Side-chain changes in a minibinder against a peroxiredoxin

The starting design was an 86-residue minibinder that laid its third strand, its second helix and the loop between them against a largely helical patch of a peroxiredoxin from Pseudomonadota. All structures were computed, and every statement about binding rests on a predicted score for the interface, with nothing measured.

Target sequence: MTGLTVIVTTPDRVRFRAGLTLAIAQRALGGRVRLYCHEASVALLTQALRDDDDSAALASAGLPDRQGLIAMAQANGVTLIACQTGMAMMGLAMDGLADGVEAGGMMGLLADLGDDRLVTV

Starting binder sequence: DHDDDADELLARFKLYARARLGGRPFEVVRDPSGSPDTVRVTVRIDGRELKFILSLDANPDANADWIAQMLLGLMRAARRERRRLQ

Backbone model:
Amino acid sequence: MTGLTVIVTTPDRVRFRAGLTLAIAQRALGGRVRLYCHEASVALLTQALRDDDDSAALASAGLPDRQGLIAMAQANGVTLIACQTGMAMMGLAMDGLADGVEAGGMMGLLADLGDDRLVTV
Amino acid sequence: DHDDDADELLARFKLYARARLGGRPFEVVRDPSGSPDTVRVTVRIDGRELKFILSLDANPDANADWIAQMLLGLMRAARRERRRLQ
């Protein structure tokens, strides 16, 4: 199965939810899936000190919140990659990110792209 | 307590999955969870699987709707793969 690489370009929670949903669905269809958070969007991969502002509303609607979708993506085998430049920009270390997130860069991502489809969200 | 709530959520999930998937064979397995506030399940249809992490804090009635959309997607994916191989 042809793989998929998703690049998250902005720190927008609505687009991030769409990107994670796309990644989980593609993993269920087969093939590797990588999701890479570019620059400021690495903040979307953080372990929150407290729940996100919308976590309660999402729970009331029966939806996973941001942390729940990250956990579900990883449980289904999606590789989550934080931009190393983005981590420096945002003052984030690996221990501030969700467990299992890898550090990487755009050049490395594309050098290992192979035959993956490439999408941006 | 939480164990009784998790068993009830799993039982409801199984009933809902049966209703949405019709007569299609499927398997539901409860996986170990790292959190007492979640139930982790794996659904398998025709060698394809999808893992769900369900929160006990979420509205249990609304869980069914989101679950239904993901299950229908998984079933359609399995049907398409079978047709290609035939």

On the binder's strand, R48 hydrogen-bonded to the backbone of target A28 and L29, K51 lay against target A75 and made a backbone hydrogen bond to target N76, and I53 covered target A71 and M72. In the loop, A58 rested on target A59, while N59 made a backbone-to-backbone hydrogen bond with that alanine and also engaged target S60. From the helix, A62 met target A61, W66 spread over target L63, P64 and M72, M70 touched target I24, and A77 touched target L29. Every change below was made in the binder.

The first mutant was N63Q+E81Q, both in the second helix. N63 had only grazed target G62, and E81 had no lasting contact. Predicted binding was far stronger, and this became the current lead. Q63 packed against target G62, while Q81 stayed free of the target. The extra methylene of Q63 plausibly helped it reach the exposed glycine backbone, although neither change was tested alone.

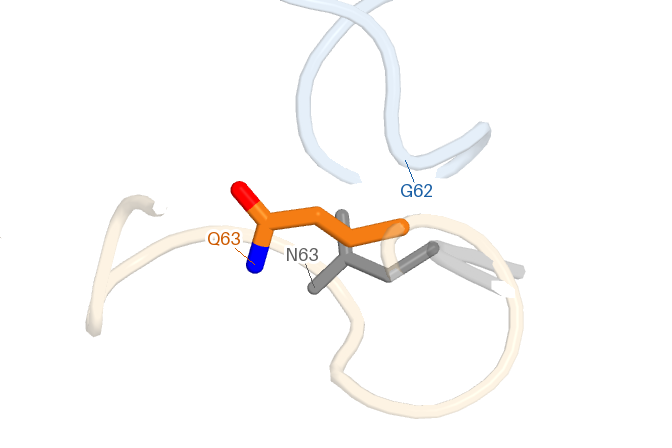
N63Q beside target G62, with the old side chain in gray, the new one in orange and the target in blue. Dashes in these pictures mark polar contacts in a single prediction; only those that persist from model to model count as bonds in the text.

Next, A58L enlarged the loop alanine that rested on target A59. The mutant ranked worse than the current lead. Leucine reached target G62 as well as A59, but binder N59 lost its backbone hydrogen bond to target A59 and its packing on target S60. The added bulk probably shifted the loop, costing more than the new contact returned.

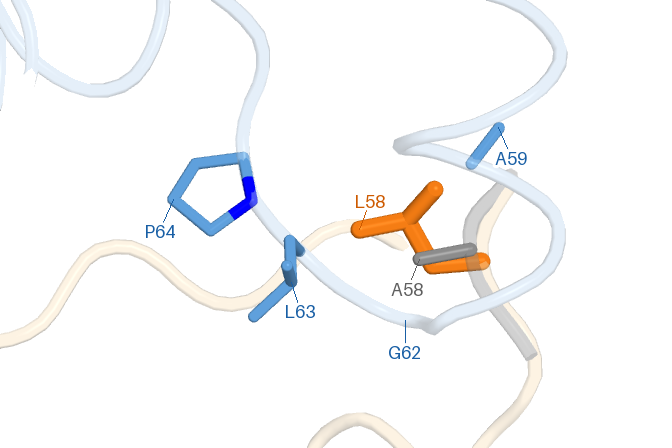
A58L with target A59, G62, L63 and P64.

E49T+F52R+I53L altered the third strand, where E49 brushed target A28, F52 lay on target M72, and I53 covered target A71 and M72. It was far inferior by the score. No reliable bound pose emerged, so new contacts could not be assigned. Putting a charged arginine against methionine in place of an aromatic ring was a plausible cause, but the other changes may have contributed.

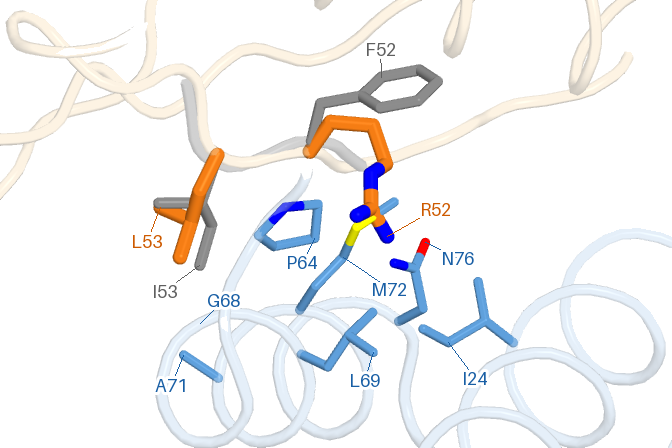
I53L and F52R, laid onto the current lead's pose, near target I24, A71, M72 and N76.

In A58L+W66Y, leucine replaced the alanine on target A59, and tyrosine replaced the helix tryptophan that spanned target L63, P64 and M72. Predicted binding was reduced. Y66 kept target L63 and P64 but fell short of M72. L58 again added target G62, and binder N59 again lost its backbone bond and packing. Since A58L alone had also ranked worse, the tyrosine's own effect was unclear.

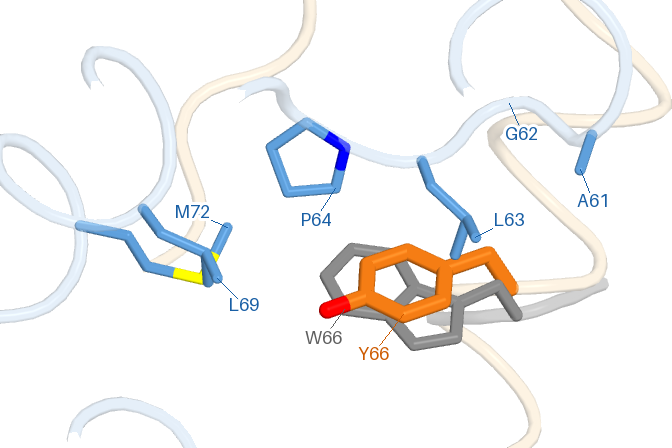
W66Y among target G62, L63, P64 and M72.

E49I+I53M+A58Q changed two strand residues and one in the loop, which had respectively grazed target A28, covered target A71 and M72, and rested on target A59. This mutant ranked far worse. I49 just reached target N76, M53 kept the isoleucine's partners, and Q58 added a hydrogen bond to the backbone of target L63. However, binder R48 stopped packing on target L29, and binder N59 let go of target A59 and S60. Those losses apparently outweighed the new bond.

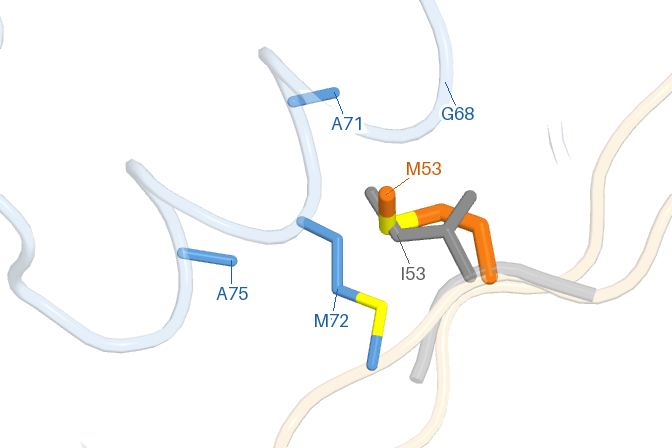
I53M facing target G68, A71, M72 and A75.

D31E lengthened an acidic loop residue that had no persistent contact with the target. The change was predicted to be neutral and was not kept. E31 also stayed clear of the target, as suited a conservative swap outside the interface. Binder I53 lost its contact with target M72, at no evident cost.

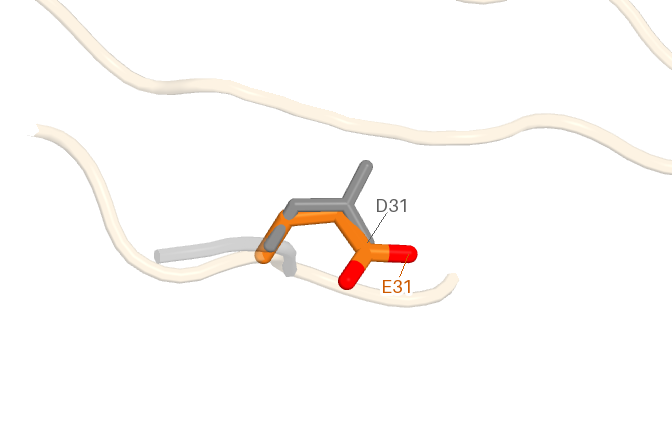
D31E, with no target residue near enough to be drawn.

E49P+I53V+N59M came next. E49 had skimmed target A28, I53 had sat on target A71 and M72, and N59 had held the loop against target A59 and S60. Predicted binding was far weaker. V53 kept both partners, but neither P49 nor M59 made a stable contact. Binder R48 and A58 also lost their packing, though binder M70 picked up target I24. Proline lacks a backbone NH and tends to disturb strands, and methionine may have unsettled the loop, so either could have done the damage.

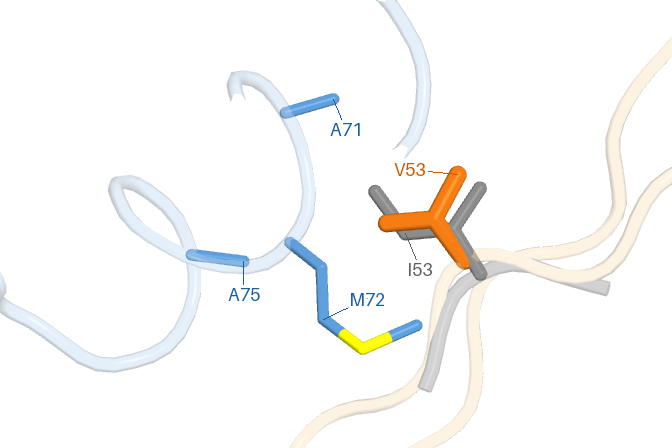
I53V facing target A71, M72 and A75.

L74F put an aromatic ring in place of a helix leucine that lay on target A28. Predicted binding was essentially unchanged, and leucine stayed. F74 reached both target A28 and L29, and binder Q81 met target M1, but binder R48 no longer packed on L29. The ring seemed to trade one contact with that leucine for another.

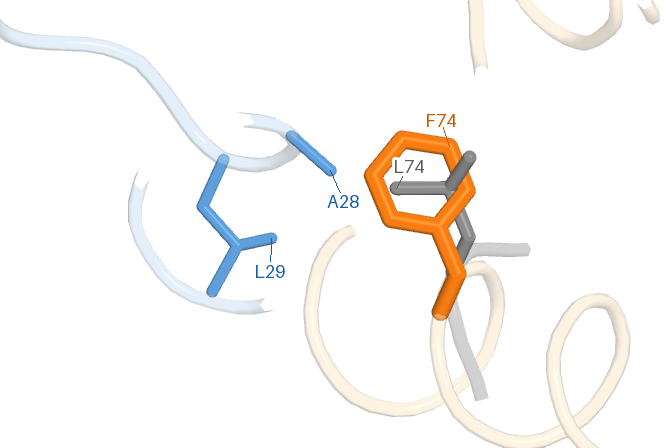
L74F beside target A28 and L29.

R48L+F52R+N59M replaced the strand arginine that packed on target L29 and bonded to its backbone, the phenylalanine on target M72, and the loop asparagine on target A59 and S60. The combination was predicted to be strongly deleterious. The binder could not be placed on the target with confidence. Both mutants carrying F52R ended this way, which cast suspicion on a charge at that hydrophobic contact, although it was never tried alone.

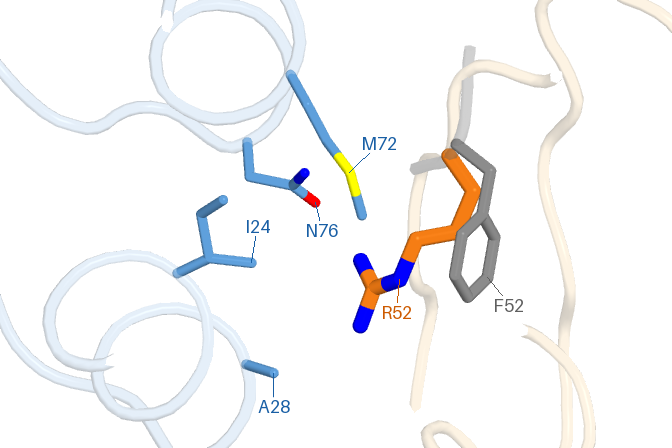
F52R, laid onto the current lead's pose, near target I24, A28, M72 and N76.

M70F changed a helix methionine that, in the current lead, leaned on target M72. The mutant ranked better and became the current lead, adding to N63Q+E81Q. F70 packed against target I24 and A25, and binder L50 gained a contact with target A28. The flat, rigid ring probably fitted this nonpolar stretch of target helix better than the flexible methionine had.

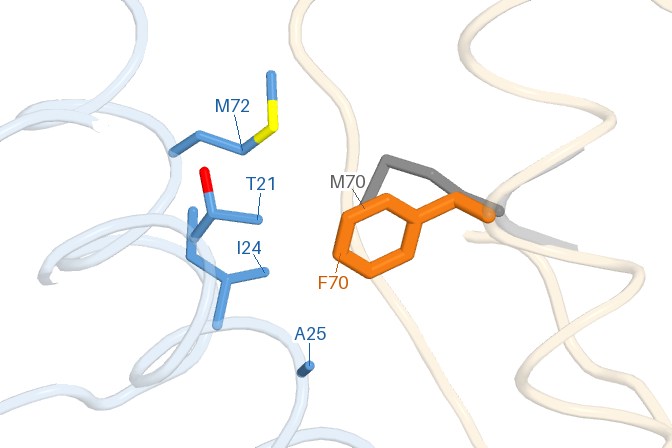
M70F with target T21, I24, A25 and M72.

E49Q+A58L removed the charge from the strand residue that grazed target A28 and enlarged the loop residue on target A59. By the score, it was inferior to the current lead. Q49 had no steady partner, and L58 added target G62 while binder N59 lost its backbone bond. The resemblance to A58L alone suggested that the loop was again responsible.

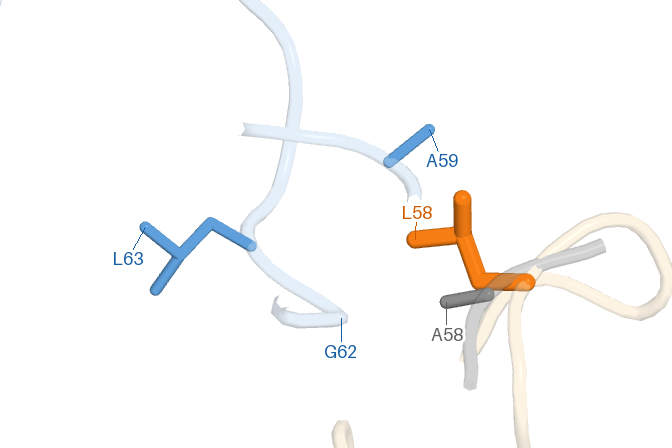
A58L with target A59, G62 and L63.

N59D+A62M+F70M involved the loop asparagine on target A59 and S60, a helix alanine in light contact with target S60, A61 and G62, and the ring on target I24 and A25. Predicted binding was weaker. D59 preserved the asparagine's contacts, M62 packed on target A61, and binder F52 gained target M72. M70 returned to target M72, giving up I24 and A25. Undoing M70F was the simplest explanation, though the other two changes were not separated from it.

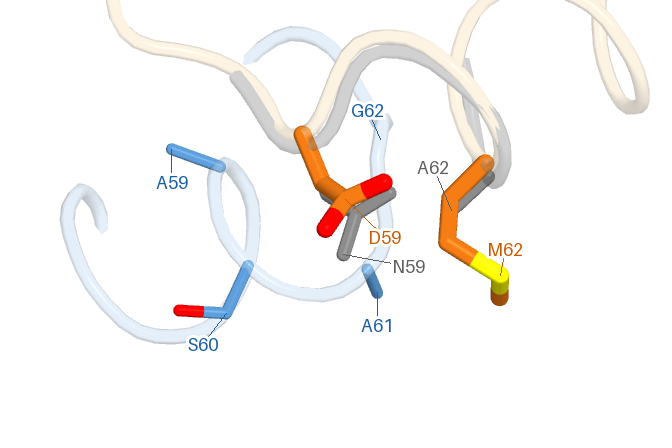
N59D and A62M along target A59, S60, A61 and G62.

K51R+A58L+F70Y spanned strand, loop and helix, where the old residues had met target A75 and N76, target A59, and target I24 and A25, respectively. It ranked far worse. R51 kept the lysine's contacts, Y70 kept the ring's packing and added a hydrogen bond to the backbone of target A25, and L58 added target G62. Binder N59 lost its backbone bond once more. The contacts did not explain the size of the drop, though burying the tyrosine hydroxyl may have carried a cost.

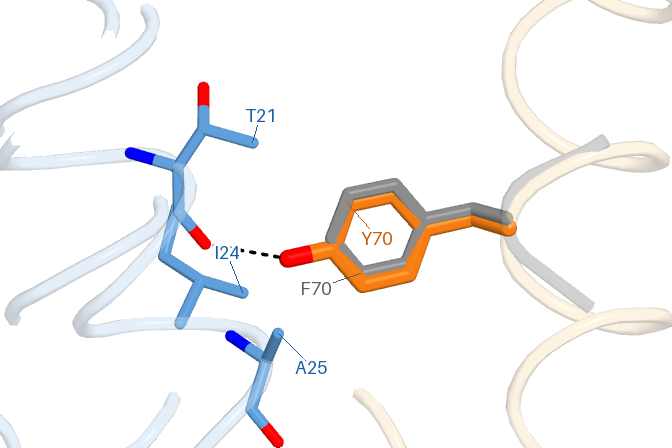
F70Y beside target T21, I24 and A25.

A58L was then tried alone in the lead carrying F70, where the alanine still rested on target A59. Predicted binding was reduced. This time leucine packed only on target A59, and binder N59 lost its backbone bond to that residue, so the loop seemed to be displaced with nothing gained.

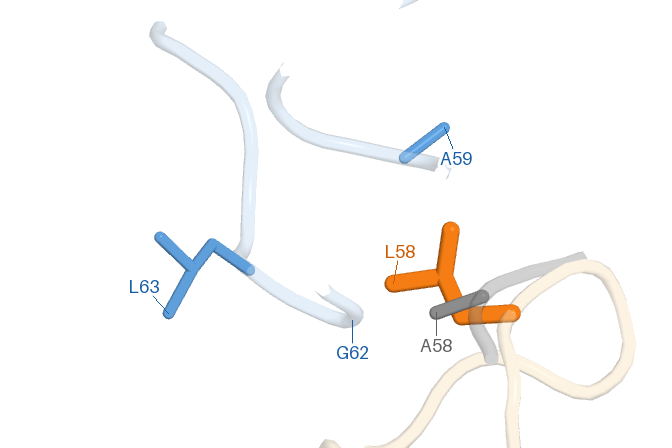
A58L near target A59, G62 and L63.

D57K+A58L+W66N reversed the charge of a loop residue that brushed target A59, enlarged its neighbour on the same alanine, and shrank the tryptophan lying over target L63, P64 and M72. Predicted binding was greatly improved, and all three changes passed into the current lead. K57 still only brushed target A59. N66 hydrogen-bonded to the backbone of target A61 and G62, and L58 packed on target A59, G62 and L63, now with the backbone bond of binder N59 intact. Binder F70 exchanged target I24 for A28, and binder L74 gained target L29. Removing the tryptophan may have let the binder settle differently and made room for leucine on target L63, but no single change could be credited.

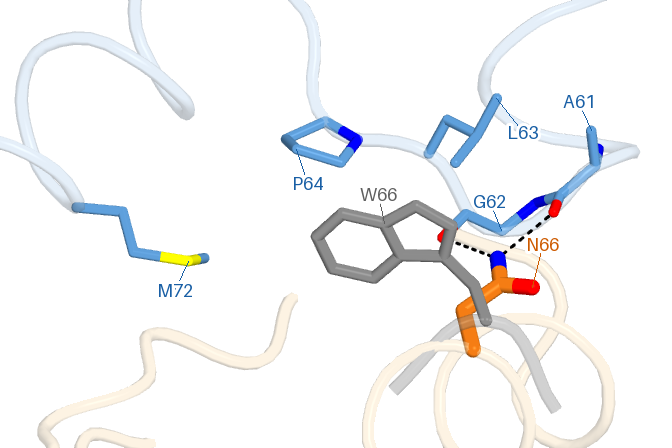
W66N among target A61, G62, L63, P64 and M72.

A62K placed a long, charged side chain at the helix position that rested on target A61. The mutant ranked about the same and was not carried forward. K62 kept that contact and added none, probably touching the target with its aliphatic stem while its charge stayed in solvent.

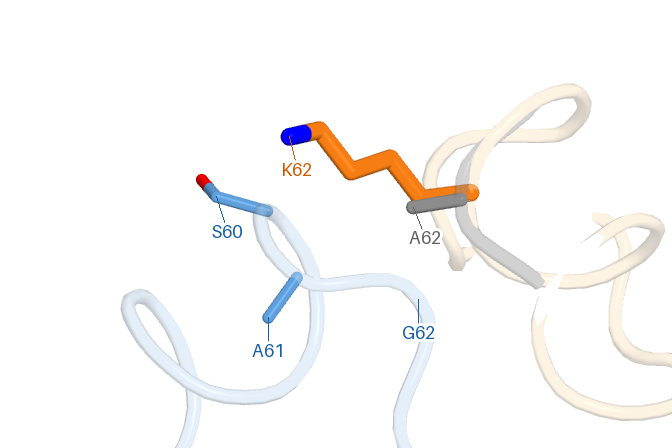
A62K beside target S60, A61 and G62.

The best design overall was D57K+A58L+N63Q+W66N+M70F+E81Q, which ranked far better than the start and had a confidently predicted interface.

Final binder sequence: DHDDDADELLARFKLYARARLGGRPFEVVRDPSGSPDTVRVTVRIDGRELKFILSLKLNPDAQADNIAQFLLGLMRAARRQRRRLQ

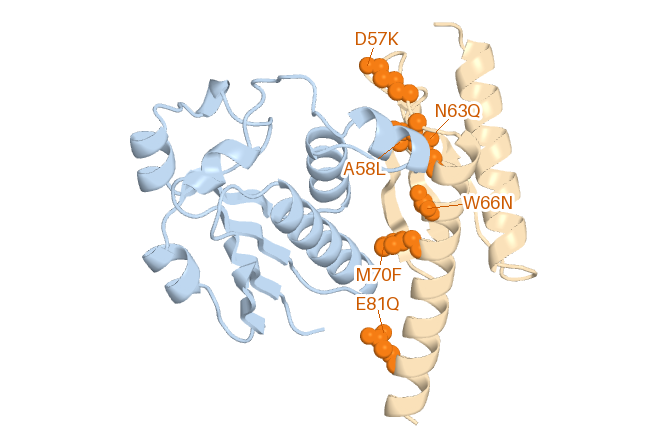
The final complex, with the target in pale blue, the binder in pale orange and the side chains that differ from the start as orange spheres.

The predictions favored a binder that met this target's helices with nonpolar side chains and its exposed backbone with hydrogen bonds. Binder L50, F70 and L74 covered target A25, A28 and L29, with phenylalanine preferred over methionine at 70. Binder I53 and K51 held the stretch from target A71 to N76. Around target A59 to L63, the favored arrangement combined the backbone bond of binder N59, packing from binder A62 and Q63, and leucine at 58 together with a small, polar asparagine at 66, a pair seen only alongside K57.

The predictions disfavored enlarging binder position 58 while 66 remained aromatic, and every mutant that lost the backbone bond at binder position 59 ranked worse. Arginine at 52, methionine at 59, proline at 49 and tyrosine at 70 appeared only in combinations that ranked far worse, which made them suspect without isolating their effects. Extra bulk from A62K or L74F was tolerated but brought no predicted gain.